The target is a cysteine-rich domain-containing protein from a Deltaproteobacteria bacterium.

Target sequence: MFKEAGVSHIVTSDPHSFYSFTHEYPEWGNRVRVQHYAQFINDLIRDGKLTLRSEMKKRVTYHDPCYLGRHSGVFEEPRELIGQIPGVDLVEMENAKEDSNCCGMGGGRMWMEPPKGLLSSQVIAEKRVEQALDTKAEVLLTACPFCNITLSDAIKSMEKEGSIKVMDITELICSSLQ

Starting binder sequence: SMARVMRQAILESGEPIVFIPPDNQREAERALEPIGAVVPVPADPAQAEPIDTVARRVVEEYRAVQRRKRQ

Predicted structure:
């Protein structure tokens, strides 16, 4: 199907789509390149095709989305991408990379994975926010729209909106592009 | 923000890219339509359409974009 249409390179915006295209459809993996946007943008910067210019003096931390990190093994490219943003100071949370828990996935909405999310989604997300606050970061970065919603809701519930903000990595990149 | 970043990245890549945005990013769909296929994909696989259905929509969108480029 994709080869017949001339599709050769797919870039996804979210870890669940990335996991689906890379793990659930093996007939695609040897003929169609699939990347999460963090891998794609990181490659372009490394190749000199995209340049980040404006300095972003921010202390940030990063939450590994479970479908990008634990399920897909993608840990370093998002961090490399963050490190390409001029002036950004990335500080790791205590439970990072392989030790990261899910974001609480679906803050009440993402019930569709109950065997995987046996702990309360709110409890998981609030614990993650506490870990982020402990880094003294002003921004909690992620690469997943669900993590963004879930962690943002947790920050609001904890009344910590003045202390830390959740952002997608592309929001900082947008500011740095000029 | 994602739409602006991805538009510039896809253009600078010089490659034909199919970008799959989050379900709830209608603005991304409009911003990227001229340069590549944009297909809404549910963020949770349990709520997603079968991937073959998504794949057919991706192909249809890609072909539509390519036809516009040839005009």
């Amino acid at each position: 199907m994709f080869k017949e249409a001339g599709v050769s390179h797919i870039v996804t915006s979210d870890p669940h789509s990335f996991y689906s295209f890379t793990h659930e459809y093996p007939e695609w993996g040897n003929r169609v390149r699939v990347q999460h946007y963090a891998q794609f943008i990181n490659d372009l910067i490394r190749d000199g095709k995209l340049t980040l210019r404006s300095e972003m003096k921010k202390r940030v931390t990063y939450h590994d989305p479970c479908y990008l990190g634990r399920h897909s093994g993608v840990f370093e490219e998002p961090r490399e991408l963050i490190g390409q943003i001029p002036g950004v100071d990335l500080v790791e949370m205590e439970n990072a990379k392989e030790d990261s828990n899910c974001c609480g996935m679906g803050g009440g909405r993402m019930w569709m994975e109950p065997p995987k999310g046996l702990l309360s989604s709110q409890v998981i997300a609030e614990k993650r926010v506490e870990q982020a606050l402990d880094t003294k970061a002003e921004v909690l970065l992620t690469a997943c729209p669900f993590c963004n919603i879930t962690l943002s809701d947790a920050i609001k519930s904890m009344e910590k909106e003045g202390s830390i903000k959740v952002m997608d990595i592309t929001e900082l990149i947008c500011s740095s592009l000029q | 923000s994602m739409a602006r970043v991805m538009r510039q990245a896809i253009l600078e890549s010089g490659e034909p890219i199919v970008f799959i945005p989050p379900d709830n990013q209608r603005e991304a769909e409009r911003a990227l339509e001229p340069i590549g296929a944009v297909v809404p994909v549910p963020a949770d696989p349990a709520q997603a359409e079968p991937i073959d259905t998504v794949a057919r929509r991706v192909v249809e969108e890609y072909r539509a974009v390519q036809r516009r480029k040839r005009q």

All structures and binding effects here are computed rather than measured, and they may be mistaken.

## Mutant 1

Binder Gln8, which rests against target Leu177 from the first helix, changes to Asn. The mutant scores below the starting sequence and is set aside. Asn8 only grazes target Leu50, and the binder settles differently. The shorter side chain probably cannot reach the leucine that Gln covered.

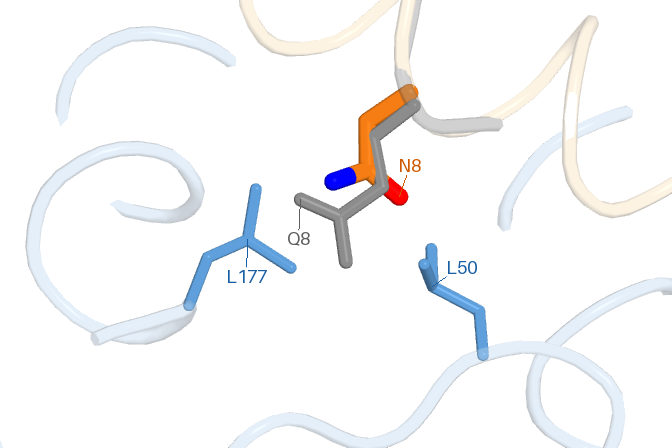
Gln8 to Asn near target Leu50 and Leu177, with the old side chain gray, the new one orange and target residues blue. In every panel, a dashed line is a polar contact in that particular model; a bond that most other predictions lack is treated as absent in the text.

## Mutant 2

The binder takes Glu12 to Ala, Ala48 to Pro and Glu61 to Arg. Of these, only Glu12 reaches the target, brushing Lys49 and Leu50.

Together the mutations are predicted to boost binding, and this becomes the parent sequence. Ala12 nestles against target Lys49, while Pro48 and Arg61 make no lasting contact. Binder Tyr62 gains a hydrogen bond to the backbone of target Gly6. Alanine may favor the helix and proline may stiffen its loop, but their effects cannot be separated.

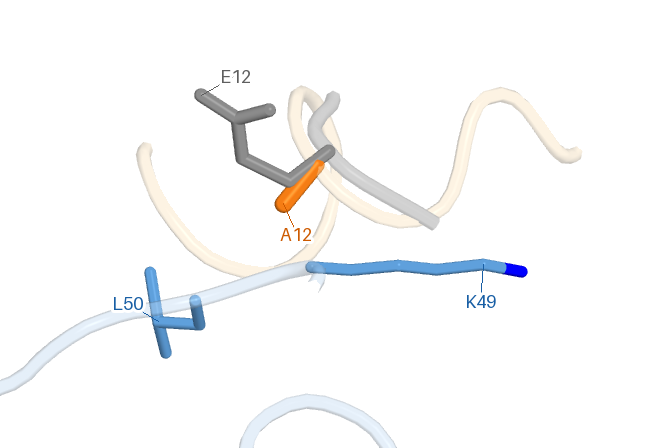
Glu12 to Ala, with target Lys49 and Leu50.

## Mutant 3

Binder Pro21, just past the interface strand, changes to Met. Its backbone hydrogen-bonds to target Ser13 in the parent sequence.

By the model, the mutant is more likely to bind, so Met21 is carried forward. It only skims target Ser13, but the backbone of binder Ile20 trades a hydrogen bond to target Ser13 for one to Thr12. Removing the proline ring may let the strand end settle more comfortably.

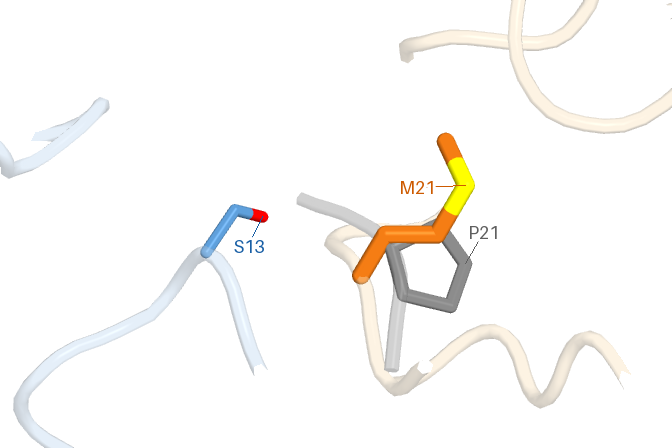
Pro21 to Met beside target Ser13.

## Mutant 4

Phe19 to Met comes with Val41 to Ser. Binder Phe19 lies on the strand against target Val11, Thr12 and Ser13, while Val41, in a loop, lightly meets target Asp14 and Ser17.

The pair is expected to hurt and is dropped. Met19 keeps all three neighbors, but Ser41 loses touch with the target. A flexible chain may fill the site less well than a ring, or the valine may be missed.

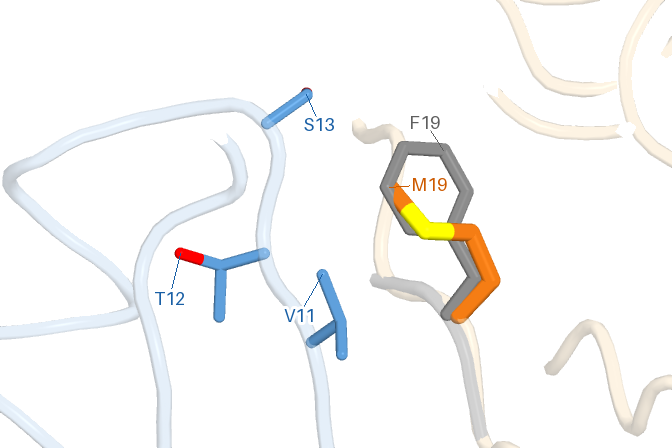
Phe19 to Met against target Val11, Thr12 and Ser13.

## Mutant 5

The binder's third helix receives Thr53 to Ala and Val54 to Tyr. Thr53 has no target partner, and Val54 leans on target Phe21.

This mutant is superior by the score and becomes the parent sequence. Tyr54 keeps the contact with target Phe21 and extends to Ser17, forming a hydrogen bond, while Ala53 stays clear. A ring tipped with a hydroxyl plausibly suits this mixed aromatic and polar patch, although Ala53 may also contribute.

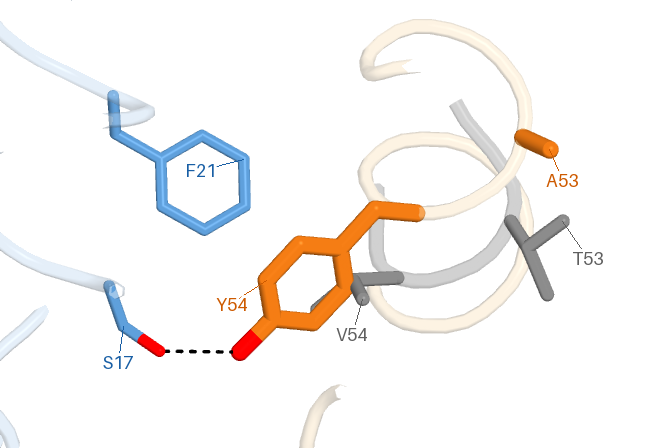
Val54 to Tyr and Thr53 to Ala, with target Ser17 and Phe21.

## Mutant 6

Binder Gln8, now only lightly touching target Leu50 and Leu177, changes to Arg. Predicted binding is about the same, and the parent sequence stays. Arg8 lies against target Leu177. Taken with the Asn mutant, this suggests that reach matters more here than charge.

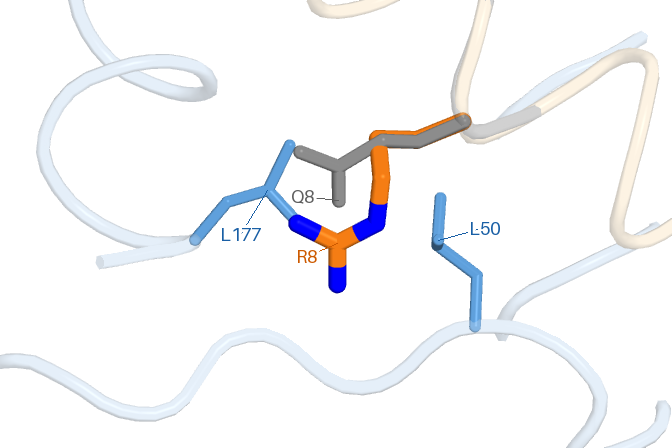
Gln8 to Arg near target Leu50 and Leu177.

## Mutant 7

The mutations are Pro40 to Val, Gln47 to Arg and Arg63 to Glu. The first two lie in binder loops without target partners, and Arg63 grazes target Ala5 from the third helix.

The mutant scores level with the parent sequence and is not kept. Glu63 still grazes target Ala5, and the loop positions remain unengaged, so little changes at these sites.

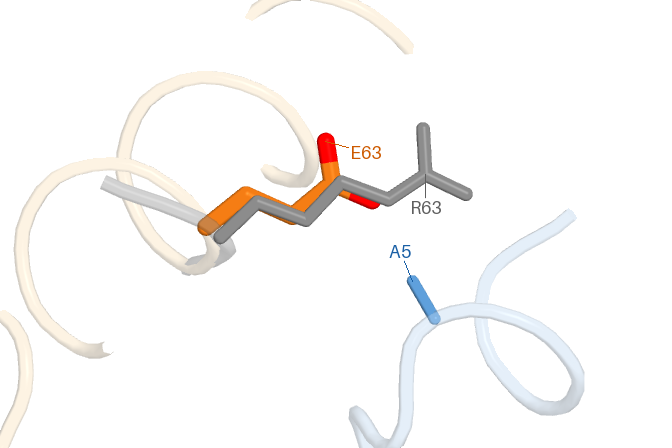
Arg63 to Glu beside target Ala5.

## Mutant 8

Ala28 to Val in the binder's second helix joins Gln66 to Leu in its third. Neither original residue holds on to the target.

The pair is expected neither to help nor to hurt, leaving the parent sequence in place. The new hydrophobic side chains find no partners. The binder repositions, its Gln25 gaining a hydrogen bond to target Ser13 as other contacts lapse, and these changes may cancel.

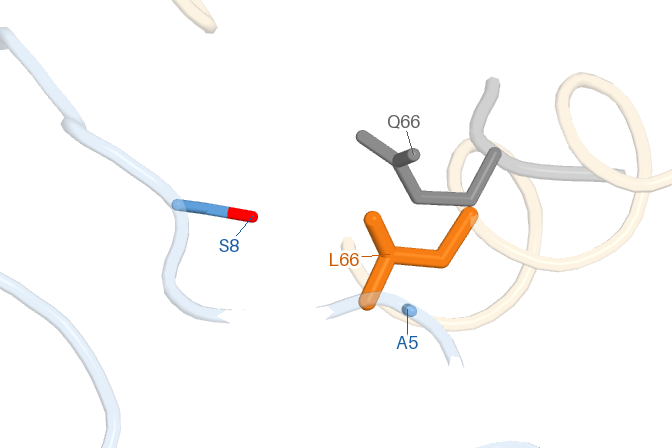
Gln66 to Leu near target Ala5 and Ser8, with the old binder overlaid on the new pose.

## Mutant 9

Binder Arg26 changes to Leu and Pro34 to Asp, both at positions without regular target contact. The mutations are predicted to diminish binding and are discarded. Neither new residue reaches the target, so the contacts offer little explanation. Losing a surface charge or a rigid proline could unsettle the binder's own fold.

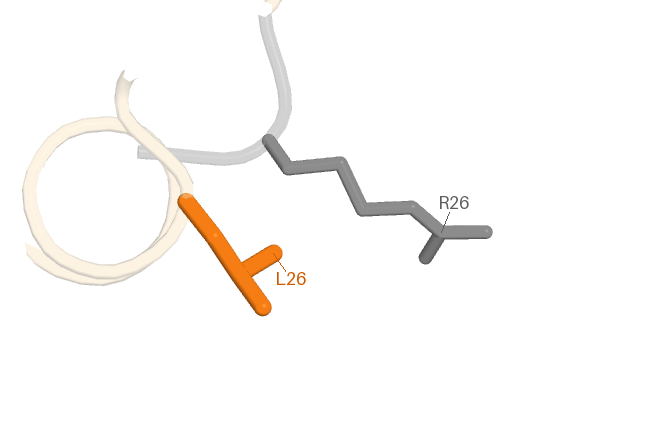
Arg26 to Leu, with no target residue near enough to draw.

## Mutant 10

This mutant combines Ala43 to Ile, Arg63 to Glu and Gln66 to Leu. Among the old binder residues, only Arg63 makes even faint contact, with target Ala5.

It scores far below the parent sequence, which stands. The binder sits differently, with Glu63 against target Trp28, Leu66 against target Phe2 and Trp28, and Ile43 unengaged. The new contacts may come at the cost of a poorer overall fit.

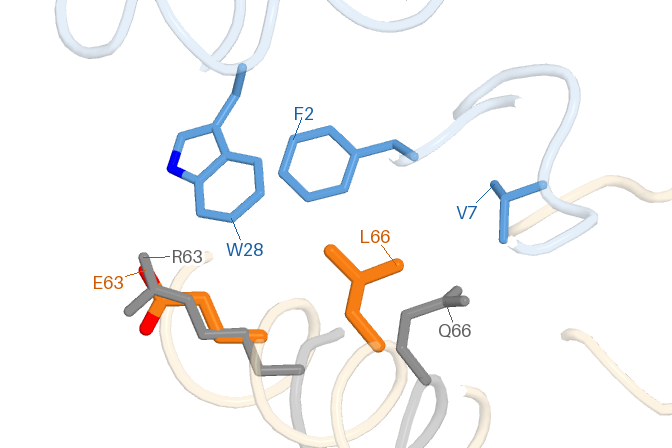
Gln66 to Leu and Arg63 to Glu near target Phe2, Val7 and Trp28, with the old binder overlaid on the new pose.

## Mutant 11

Binder Tyr54, which touches target Phe21 and hydrogen-bonds to target Ser17, changes to Leu. The mutant is less likely to bind, by the model, and Tyr stays. Leu54 retains target Phe21 but loses Ser17 entirely. Like the earlier Val, it offers only a nonpolar surface, which supports a role for tyrosine's reach and hydroxyl.

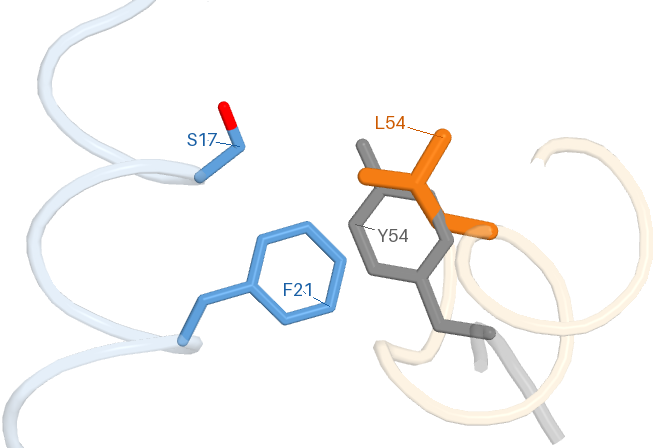
Tyr54 to Leu, with target Ser17 and Phe21.

## Mutant 12

Pro34 to Asp is paired with Arg63 to Glu. Binder Pro34 has no target partner, and Arg63 just reaches target Ala5.

The result is inferior by the score and is not adopted. Contacts at both positions are unchanged and do not explain it. Both mutants carrying Asp34 score lower, though neither isolates it.

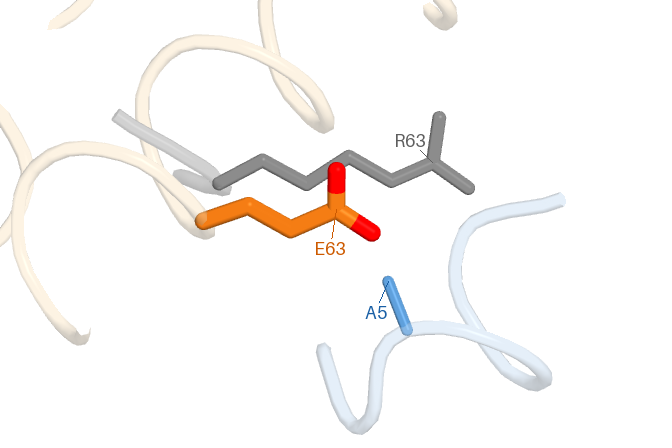
Arg63 to Glu next to target Ala5.

## Mutant 13

The binder takes Asp23 to Glu, Tyr54 to Leu and Lys69 to Arg. Asp23 rests on target Pro145, Tyr54 engages target Ser17 and Phe21, and Lys69 is free of the target.

The set is expected to hurt, so the parent sequence remains. Glu23 leaves target Pro145, Leu54 keeps only target Phe21, and Arg69 adds no contact. Losing the tyrosine could be reason enough, so the cost of Glu23 is uncertain.

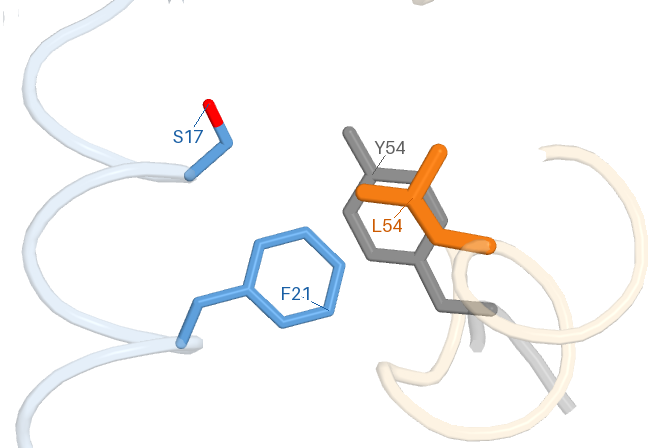
Tyr54 to Leu beside target Ser17 and Phe21.

## Mutant 14

Glu29 to Gln, Gln47 to Arg and Glu60 to Arg alter binder positions that have no lasting target contact. The model makes this mutant much less likely to bind, and it is dropped.

The new residues also stay off the target, while binder Pro22 loses target Asp14 and Phe146. The contacts hardly explain so large a drop. Each mutation makes the binder more positive, which might disturb its internal charge pairing.

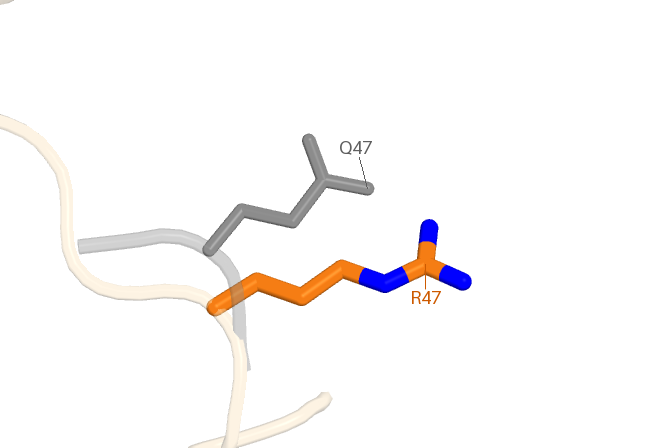
Gln47 to Arg, with no target residue within drawing range.

## Mutant 15

Ala43 to Ile and Gln66 to Leu accompany Tyr54 to Leu. Only the binder's Tyr54 engages the target beforehand, at Ser17 and Phe21.

The mutant scores below the parent sequence and is set aside. Ile43 now meets target Asp14, Leu66 finds nothing, and Leu54 again loses target Ser17. A nonpolar contact with an aspartate is probably poor compensation for that hydrogen bond.

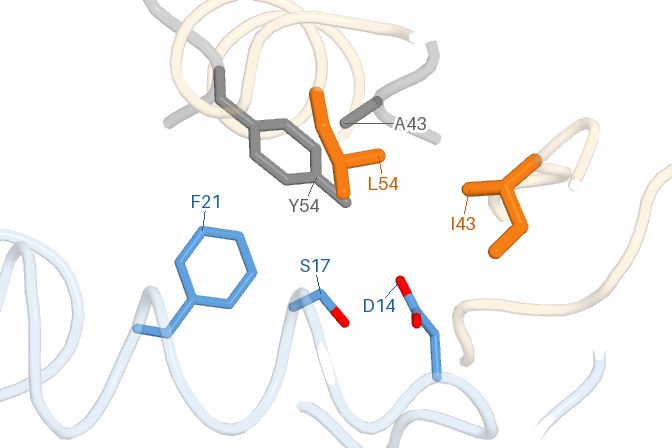
Tyr54 to Leu and Ala43 to Ile, with target Asp14, Ser17 and Phe21.

## Mutant 16

Ala28 to Val is combined with Arg63 to Glu. Binder Ala28 has no target partner, while Arg63 brushes target Ala5.

The pair is predicted to diminish binding sharply and is not kept. Val28 remains unengaged and Glu63 sits more firmly against target Ala5. However, binder Asp23, Ile51 and Tyr54 loosen from target Pro145, Ser20 and Ser17, respectively. Each mutation has appeared in a neutral mutant, so the harm may depend on the combination.

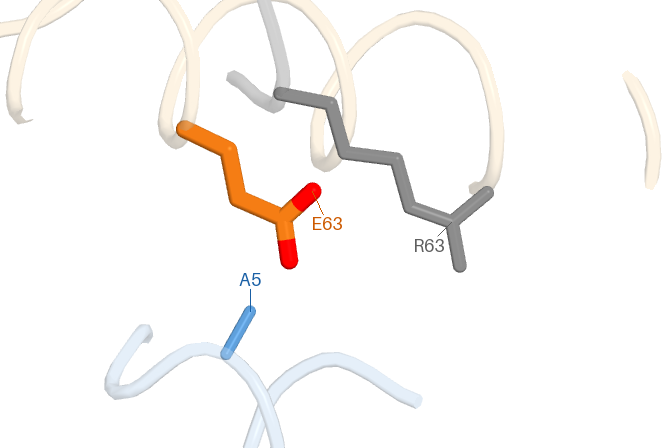
Arg63 to Glu against target Ala5.

## The final design

Mutant 5 is the best overall and scores far above the start, with a confidently predicted interface. It carries Glu12 to Ala, Pro21 to Met, Ala48 to Pro, Thr53 to Ala, Val54 to Tyr and Glu61 to Arg.

Final binder sequence: SMARVMRQAILASGEPIVFIMPDNQREAERALEPIGAVVPVPADPAQPEPIDAYARRVVERYRAVQRRKRQ

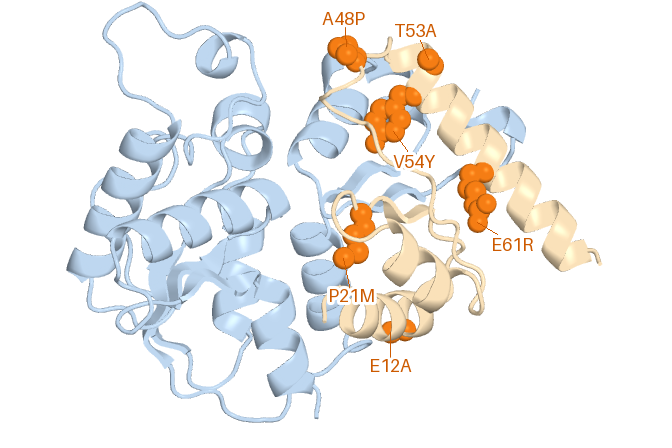
The final complex, with the target pale blue, the binder pale orange and the side chains that differ from the start as orange spheres.

The predictions favor a binder strand whose Val18 and Ile20 pair with the target backbone at His9, Val11 and Ser13, with Phe19 alongside and Met rather than Pro at 21. In the first helix, nonpolar Val5 covers target Thr170, Ile173 and Cys174, while Met6, Ala9 and Ile10 surround target Phe40. These core contacts are mostly untested by mutation. Binder position 8 favors the length of Gln or Arg over Asn, and position 12 accommodates a small Ala.

In the third helix, nonpolar Ile51 meets target Phe21 and Tyr25, and Ala55, Val58 and Val59 cover target Phe2. The clearest preference is for Tyr54, which offers a ring to target Phe21 and a hydrogen bond to target Ser17.

The predictions argue against Leu at binder position 54 and show no gain from adding peripheral hydrophobic residues. They also suggest caution with Asp34, Glu63 and several charge changes at once, even far from the target, although these appear only in combinations.